# Designing a minibinder against Enterocin A Immunity

The target is the Enterocin A Immunity protein from Streptococcus. All structures and binding effects here are computed, not measured, and may be mistaken.

Target sequence: MEEKCSELYKAIRNAYEDMTIREDNDLSKILLSASNEVIRSGDAGLSALHLDRQLNLYSIRHDFSLPKGVKSLKQLTQEFAADYRKSKEVSKWIKPLLGE

Starting design: QDAVELFREVLESINNGRAIDAAPKALQVLVKFLKRNAKKNPKDVIQVFIPILKALDRLRDKFGGDNEKIDEIMDILANALLDLEDEEDD

Modelled complex:
């Protein structure tokens, strides 16, 4: 498993060890699904993009409140997703919005 | 303010079954507004965009979460707003 996959998996596991996170049905499902994707796919960039979207959806549904236990994870998924988007052709209609 | 109203009107049109092809231009205006005002009025920017993101979430549910344009719009706006929230908190 590549270094990015290991780093992402460790960050997911660390967030999941927080009792507040484990008691949250929505977050615990998000984290478990993300960890399975990292292992199954071996693709840290795509897995991080998908997890970043799920964390964003969670925050929207909770009045932009994201638990402390996942803030470090969110920073990592946001960074990996941004790198992933740079390595892929993003739609021309969205490219100026990314600040390029 | 005008950019937010334009985008809200576009979302209402899509919710009423009209084409989504106007959303990218409205989003472009919204992102420029966000970037210009992020450092000056972060709390105002957050409050203005919350209803838009909630409308996008409802629209996303209508398409079964399978619309790439809606997903990308939500990614851009949500990440920008969460970055502003984190900066204020510290």
């Amino acid at each position: 498993m590549e270094e990015k996959c290991s780093e992402l998996y460790k960050a997911i596991r660390n967030a999941y060890e927080d009792m507040t996170i484990r008691e949250d049905n929505d977050l615990s499902k998000i984290l478990l699904s993300a960890s399975n994707e990292v292992i199954r796919s071996g693709d840290a960039g795509l897995s991080a993009l998908h997890l970043d979207r799920q964390l964003n959806l969670y925050s929207i549904r909770h009045d932009f409140s994201l638990p402390k236990g996942v803030k470090s994870l969110k920073q990592l998924t946001q960074e990996f997703a941004a790198d992933y988007r740079k390595s892929k052709e993003v739609s021309k209609w969205i490219k100026p919005l990314l600040g390029e | 303010q005008d950019a937010v109203e334009l985008f809200r009107e576009v979302l209402e049109s899509i919710n009423n079954g009209r084409a989504i092809d106007a959303a990218p231009k409205a989003l472009q205006v919204l992102v420029k507004f966000l970037k210009r005002n992020a450092k000056k009025n972060p709390k105002d920017v957050i409050q203005v965009f919350i209803p838009i993101l909630k409308a996008l979430d409802r629209l996303r549910d209508k398409f079964g979460g399978d619309n790439e344009k809606i997903d990308e719009i939500m990614d851009i706006l949500a990440n920008a707003l969460l970055d502003l929230e984190d900066e204020e908190d510290d």

The 90-residue binder meets the target with three helices. Helix 2 rests on the target's Trp93 and Leu97, while helix 3 covers its Ile60 and Phe64. Helix 4 reaches both patches and also meets polar target residues, including Arg53, Asn56 and Arg85. Each design alters the current lead, the best binder so far, which is initially the starting design.

## Design 1

Problem: Binder Leu27 packs on target Leu97, Asp75 forms salt bridges with target Arg53 and Arg85, and Asp83 hydrogen-bonds to target Gln78. What do L27F, D75N and D83E do?

Solution: Predicted binding is about unchanged, so the lead stays. Phe27 and Glu83 only graze their partners. Asn75 trades the salt bridges for a hydrogen bond to target Asn56, which may partly compensate.

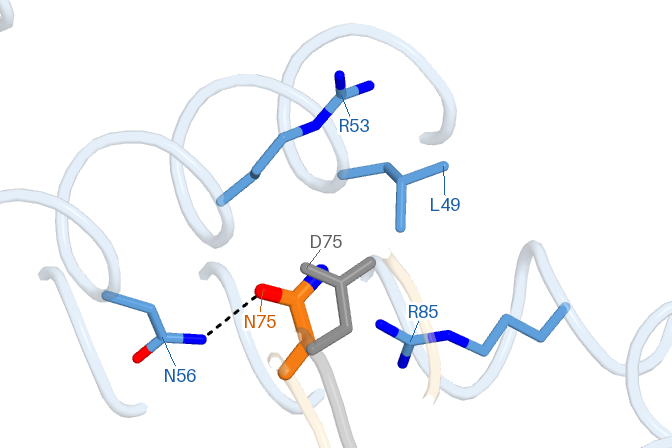
D75N near target Arg53, Asn56 and Arg85, with the old side chain gray, the new one orange and target residues blue. In every panel, a dashed line is a polar contact in that particular model; a bond that most other predictions lack is treated as absent in the text.

## Design 2

Problem: Binder Leu82 lies against target Ser59 and Phe64, and Asp83 bonds to target Gln78. How do L82F and D83N fare?

Solution: The pair is predicted to improve binding and becomes the current lead. Phe82 reaches target Leu66, Lys74 and Gln75, while Asn83 keeps the hydrogen bond. The broad ring may fit against these long side chains, though neither substitution is tested alone.

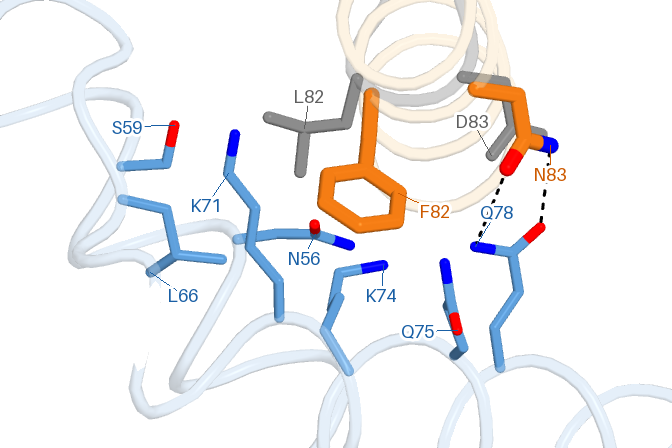
L82F and D83N among target Leu66, Lys74, Gln75 and Gln78.

## Design 3

Problem: Binder Leu53 packs on target Ile60 and Phe64, and Lys69 on target Trp93. What follows from L53M and K69R?

Solution: The predicted effect is negative, and both are dropped. The new residues keep the same partners, but binder Ile73 loses target Trp93 and binder Asp61 loses its salt bridge to target Arg61. Even conservative substitutions may disturb neighboring contacts.

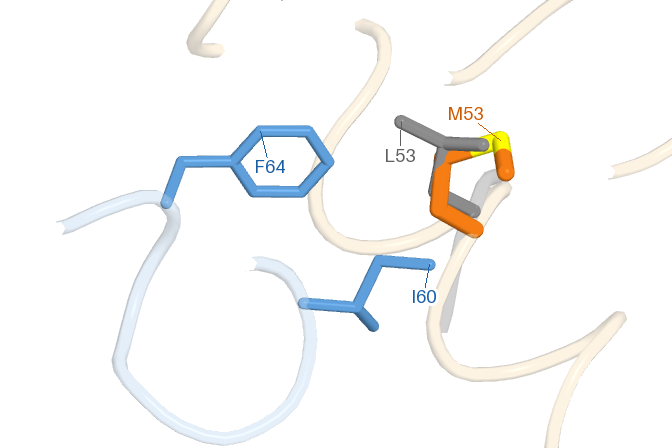
L53M beside target Ile60 and Phe64.

## Design 4

Problem: Binder Pro24 touches target Trp93 and Leu97, Ile50 and Lys54 touch target Phe64, and Lys54 also pairs with target Asp63. Binder Asp75 bridges target Arg53 and Arg85. What happens with P24R, I50V, K54Y and D75G?

Solution: This set is predicted to impair binding severely and is discarded. No reliable bound arrangement emerges, so the damage cannot be traced to particular contacts.

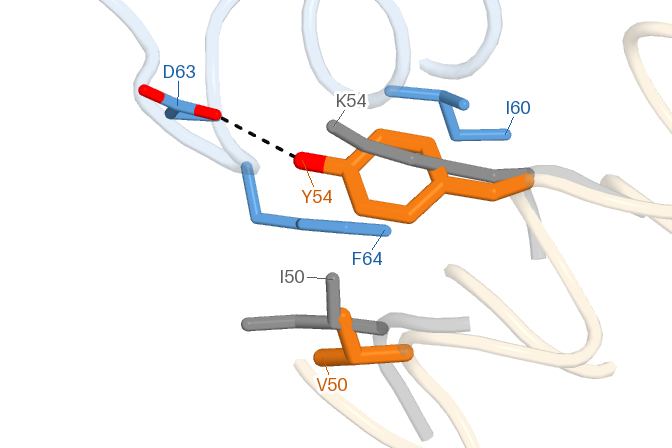
K54Y and I50V with target Ile60, Asp63 and Phe64.

## Design 5

Problem: Binder Arg60 packs on target Leu57, close to the like charge of target Arg61. Binder Asp71 forms a salt bridge with target Arg53. What is the effect of R60Y and D71G?

Solution: The predicted effect is positive, giving a new lead. Tyr60 still covers target Leu57 and hydrogen-bonds to target Arg53, which Gly71 hardly touches. Relieving charge repulsion while adding a hydrogen bond plausibly outweighs the lost salt bridge.

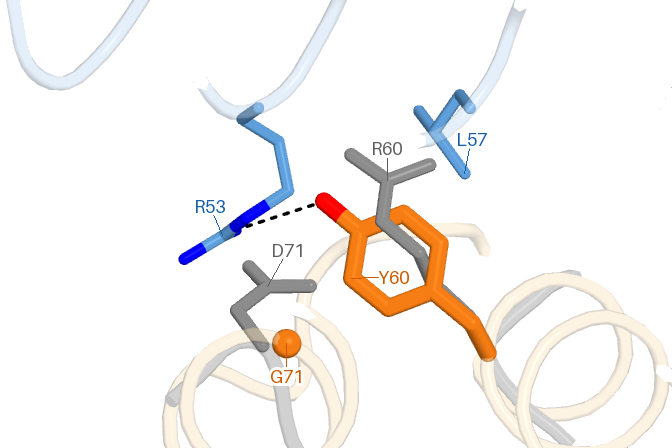
R60Y and D71G near target Arg53 and Leu57.

## Design 6

Problem: Binder Ile50 touches target Phe64, Asp57 touches target Ile60 and pairs with target Arg61, and Met74 covers target Leu57 and Ile60. Where do I50K, D57Y and M74I take the design?

Solution: Together they are predicted to improve binding and are carried forward. Lys50 keeps target Phe64, Ile74 keeps target Leu57, and Tyr57 spans target Leu57, Ile60 and Arg61. A ring probably suits this largely hydrophobic surface better than a carboxylate, but the three share the credit.

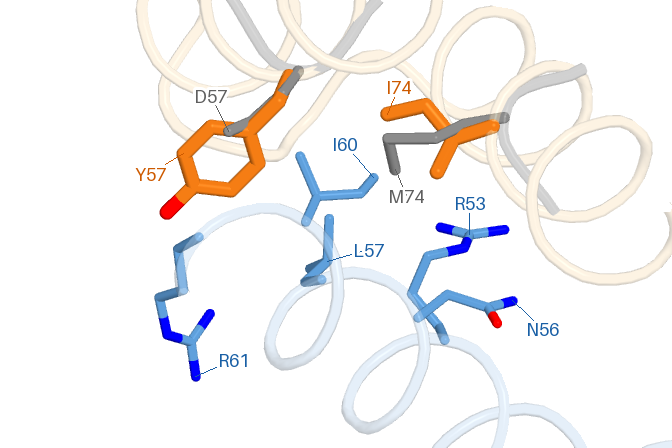
D57Y and M74I facing target Leu57, Ile60 and Arg61.

## Design 7

Problem: Binder Lys50 rests on target Phe64. Binder Asp75, close to target Asp52, bonds to target Arg53, Asn56 and Arg85. What comes of K50R and D75F?

Solution: The predicted effect is strongly negative, and the lead stands. Arg50 keeps its contact, while Phe75 packs on target Ala81 and Arg85. Binder Tyr60 and Gly71 both lose hydrogen bonds to target Arg53, suggesting that the ring crowds this polar site.

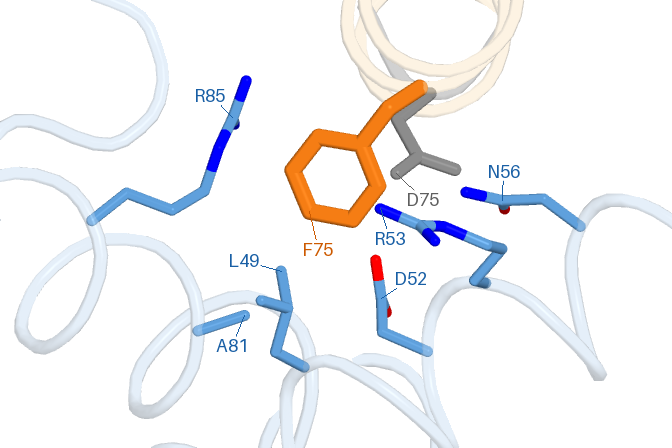
D75F among target Arg53, Asn56, Ala81 and Arg85.

## Design 8

Problem: Binder Glu72 hydrogen-bonds to target Ser91 and Trp93, and Ile76 packs on target Ile94 and Leu98. Do E72W and I76L change anything?

Solution: The predicted effect is roughly neutral, and neither is kept. Trp72 lies against target Arg85, Ser91 and Ile94, while Leu76 retains only target Leu98. New packing may offset the missing hydrogen bonds.

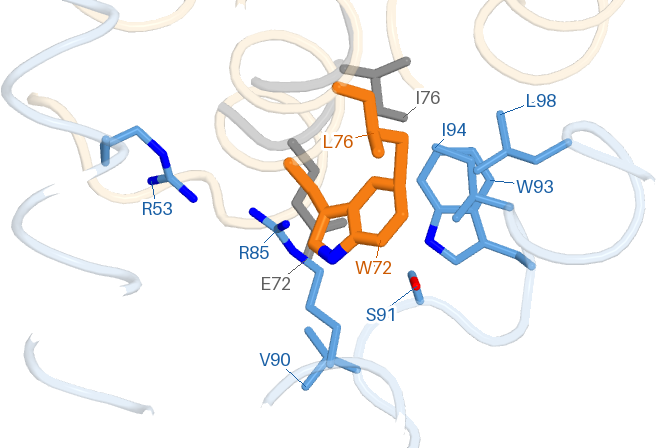
E72W and I76L near target Arg85, Ser91, Ile94 and Leu98.

## Design 9

Problem: Binder Lys54 pairs with target Asp63 and leans on target Phe64, while Ile76 touches target Ile94 and Leu98. How does the binder respond to K54G and I76Q?

Solution: They are predicted to impair binding, so the lead is retained. Gly54 gives up the salt bridge and most of the packing, and Gln76 puts a polar group against target Leu98. Either could be costly.

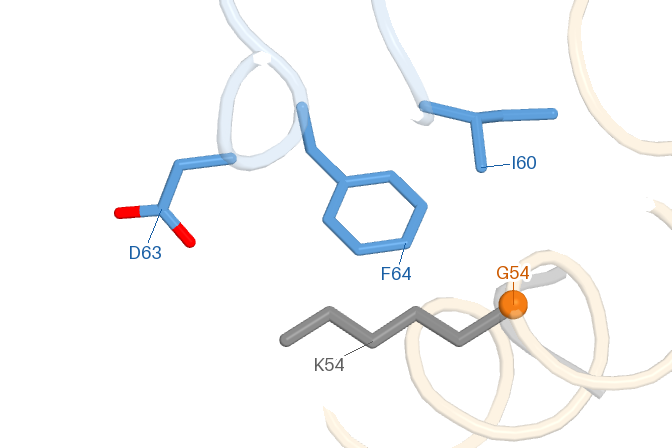
K54G beside target Ile60, Asp63 and Phe64.

## Design 10

Problem: Binder Leu27 touches target Leu97, Tyr60 meets target Arg53 and Leu57, Glu72 bonds to target Ser91 and Trp93, and Leu81 touches target Phe64. What do L27H, Y60W, E72D and L81A bring?

Solution: The predicted effect is sharply negative, and all four are abandoned. The model cannot place this binder with confidence, leaving the cause unresolved.

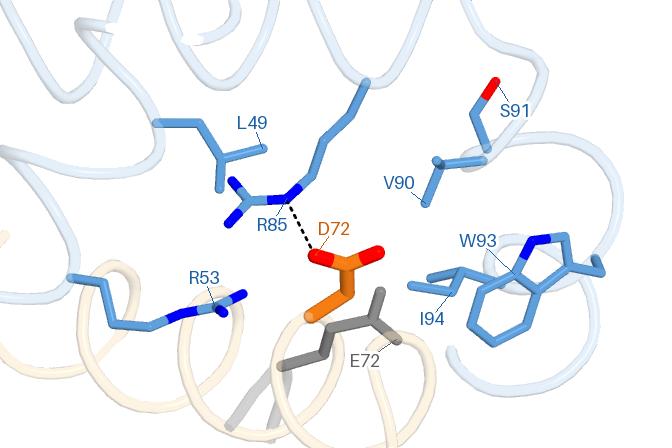
E72D with target Ser91, Trp93 and Ile94.

## Design 11

Problem: Binder Lys50 packs on target Phe64, and Asp75 bonds to target Arg53, Asn56 and Arg85. What about K50R with D75R?

Solution: This pairing is predicted to impair binding greatly and is set aside. Arg75 gains a salt bridge to target Asp52 but approaches the positive target Arg85, and the hydrogen bonds to target Arg53 vanish again. Bulk and charge are likely problems, although K50R, shared with design 7, could contribute despite keeping its contact.

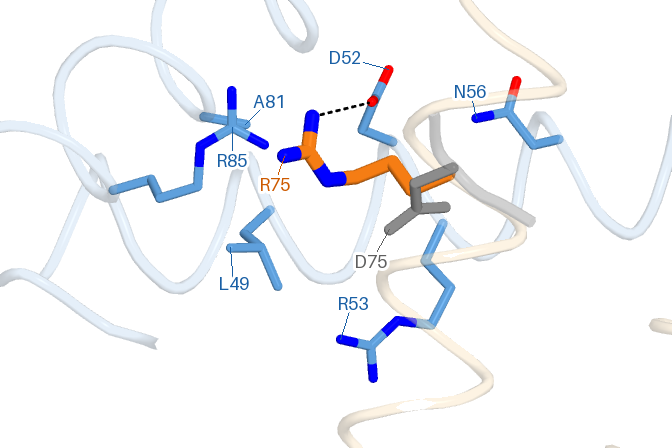
D75R among target Asp52, Arg53, Asn56 and Arg85.

## Design 12

Problem: Binder Lys54 meets target Asp63 and Phe64, Gly71 bonds through its backbone to target Arg53, Asp75 bonds to target Arg53, Asn56 and Arg85, and Glu85 grazes target Phe64. How do K54F, G71I, D75E and E85N turn out?

Solution: The lead holds, since the predicted effect is negative. Phe54 and Asn85 make little contact. Glu75 keeps both salt bridges but loses target Asn56. Ile71 packs on target Arg53, perhaps displacing that residue's hydrogen bonds to the binder.

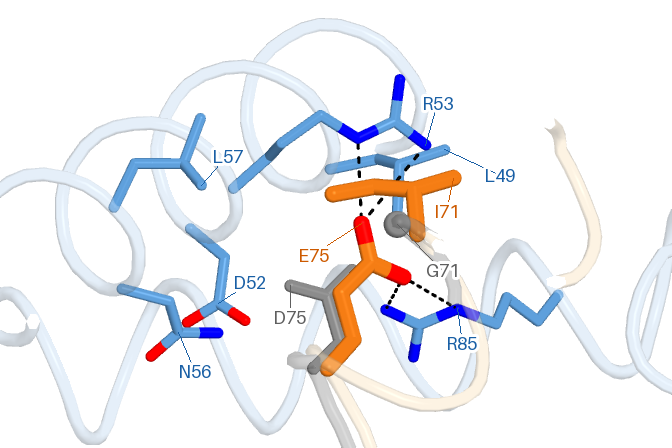
D75E and G71I near target Arg53, Asn56 and Arg85.

## Design 13

Problem: Binder Leu53 sits on target Ile60 and Phe64, and Asp75 engages target Arg53, Asn56 and Arg85. What results from L53E and D75S?

Solution: They are predicted to impair binding drastically and are not adopted. No dependable complex is available to inspect. Placing a charge on a hydrophobic patch is a plausible cause, but Ser75 cannot be excluded.

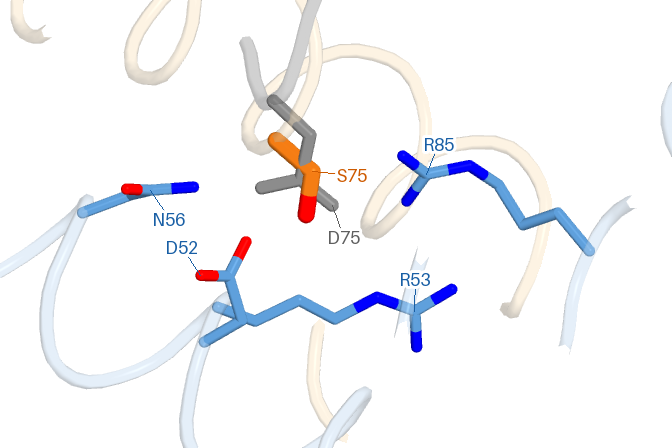
D75S with target Asp52, Arg53, Asn56 and Arg85.

## Design 14

Problem: Binder Val31 just brushes target Leu97, and Phe33 has no lasting target contact. What do V31M and F33W do?

Solution: The predicted effect is positive, making this the current lead. Met31 packs on target Leu97, and binder Ile20 now touches target Trp93. The longer methionine may help, or Trp33, still without a steady partner, may act through the binder's fold.

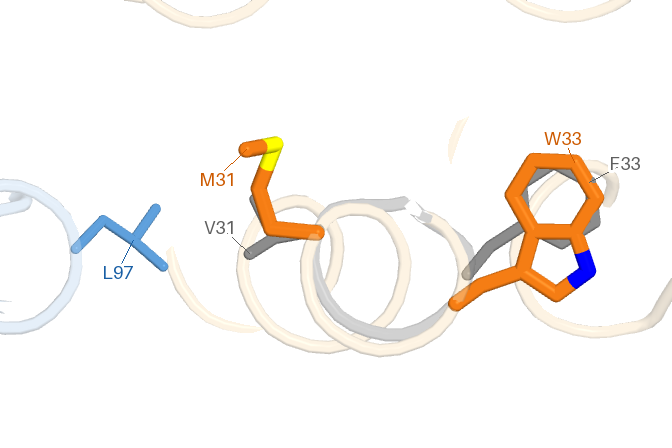
V31M beside target Leu97.

## Design 15

Problem: Binder Ala23 touches target Trp93 and Leu81 touches target Phe64, while Asp66 and Glu88 make no steady contact. How do A23L, D66L, L81V and E88L compare with the lead?

Solution: They are predicted to improve binding, and all four are kept. None holds a steady target contact, so the interface does not directly explain the gain. Helix 2 may settle differently: binder Met31 moves from target Leu97 to Leu98, whose backbone accepts a hydrogen bond from binder Lys35.

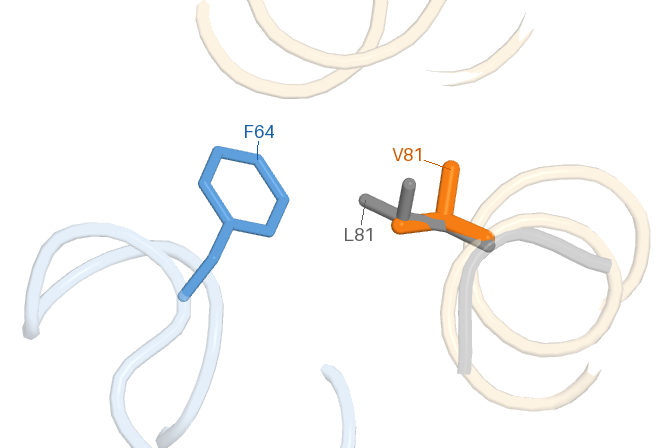
L81V near target Phe64.

## Design 16

Problem: Binder Leu53 covers target Ile60 and Phe64, and Tyr57 covers target Leu57, Ile60 and Arg61. Binder Glu72 bonds to target Ser91 and Trp93, and Asn79 to target Asp52, Asn56 and Lys74. What follows L53F, Y57I, E72Q and N79Q?

Solution: The combination is predicted to impair binding and is dropped. Phe53 and Ile57 keep their partners, while Gln72 swaps target Ser91 for the backbone of target Val90. Gln79 exchanges three hydrogen bonds for one to target Arg85, and binder Lys54 loses its salt bridge. These polar losses may explain the decline.

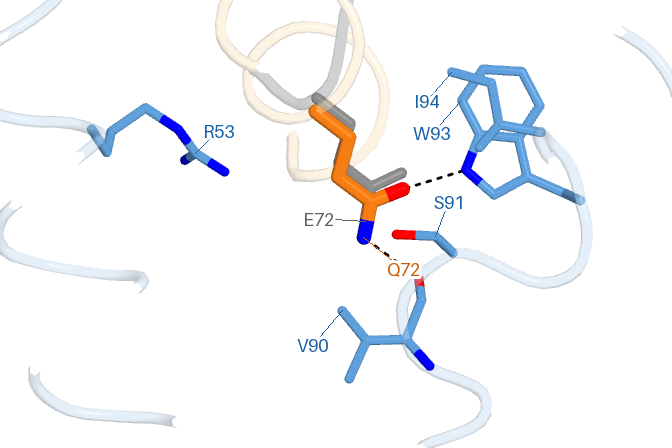
E72Q near target Val90, Ser91 and Trp93.

## Design 17

Problem: Neither binder Leu6, in helix 1, nor Leu77, in helix 4, touches the target consistently. Do L6T and L77G matter?

Solution: Predicted binding hardly moves, and the lead remains. Both positions stay out of contact, which probably explains this, although glycine can destabilize a helix.

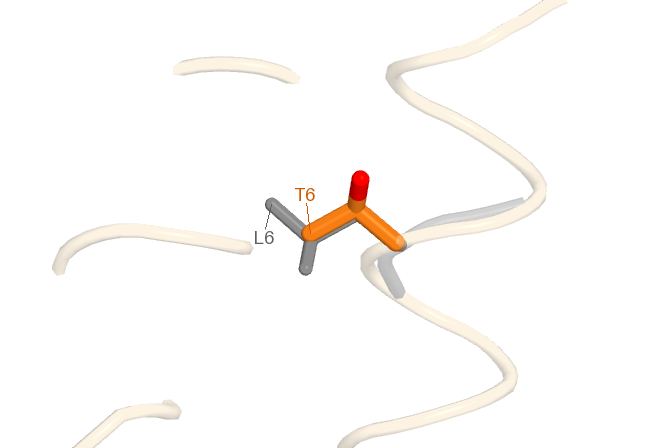
L6T, with no target residue close enough to be drawn.

## Design 18

Problem: Binder Met31 packs on target Leu98, Asp75 bonds to target Arg53, Asn56 and Arg85, Ile76 touches target Ile94, and Asp86 bonds to target Lys71 and Gln75. What is the effect of M31V, D75G, I76L and D86L?

Solution: The predicted effect is about neutral, leaving the lead in place. Val31 keeps target Leu98, Leu86 packs on target Gln75, and Gly75 and Leu76 make only light contact. Binder Asp75 therefore seems dispensable here, perhaps because removing it also ends repulsion from target Asp52.

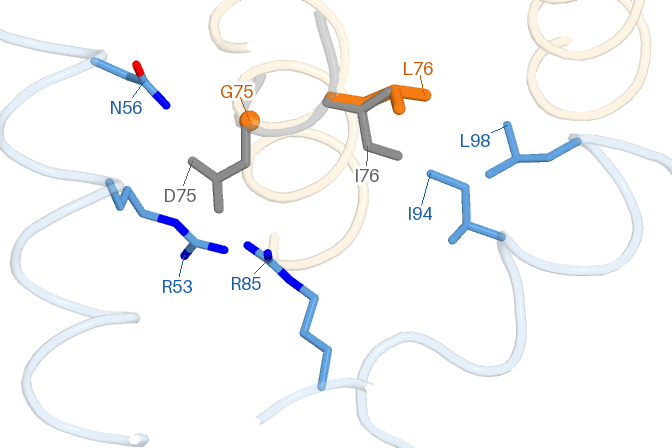
D75G and I76L near target Arg53, Asn56, Arg85, Ile94 and Leu98.

## What this target wants

The best binder is design 15, which accumulates the substitutions of designs 2, 5, 6, 14 and 15. It is predicted to bind far better than the start, with a confidently modelled interface.

Final design: QDAVELFREVLESINNGRAIDALPKALQVLMKWLKRNAKKNPKDVIQVFKPILKALYRLYDKFGGLNEKIGEIIDILANAVFNLEDELDD

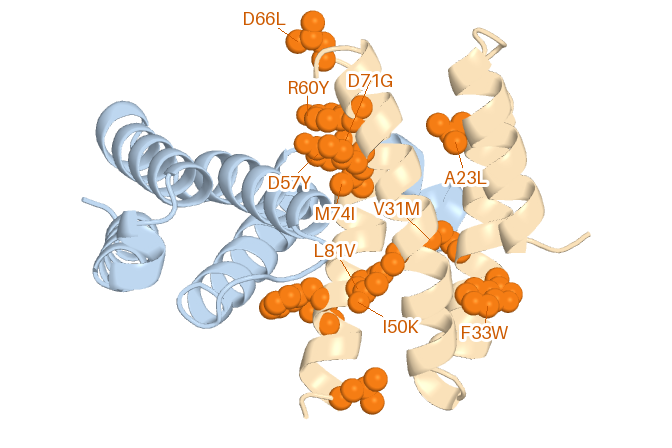
The final complex, with the target pale blue, the binder pale orange and side chains that differ from the start as orange spheres.

Because substitutions came in groups, individual preferences remain inferences. The predictions favor covering the target's Leu57, Ile60 and Phe64 with binder Leu53 and tyrosines at 57 and 60, with Lys54 reaching target Asp63. They also favor an aromatic ring at binder position 82 and nonpolar side chains at 31, 73 and 76 against the target's Trp93, Ile94 and Leu98.

In the polar center, the predictions favor binder Asn79 for its three hydrogen bonds, glycine at 71, and a small residue at 75, where aspartate fits but appears optional. They argue against bulky or positive side chains at binder position 75, a charge at 53, losing Lys54, and changes that break the hydrogen bond from binder Tyr60 to target Arg53.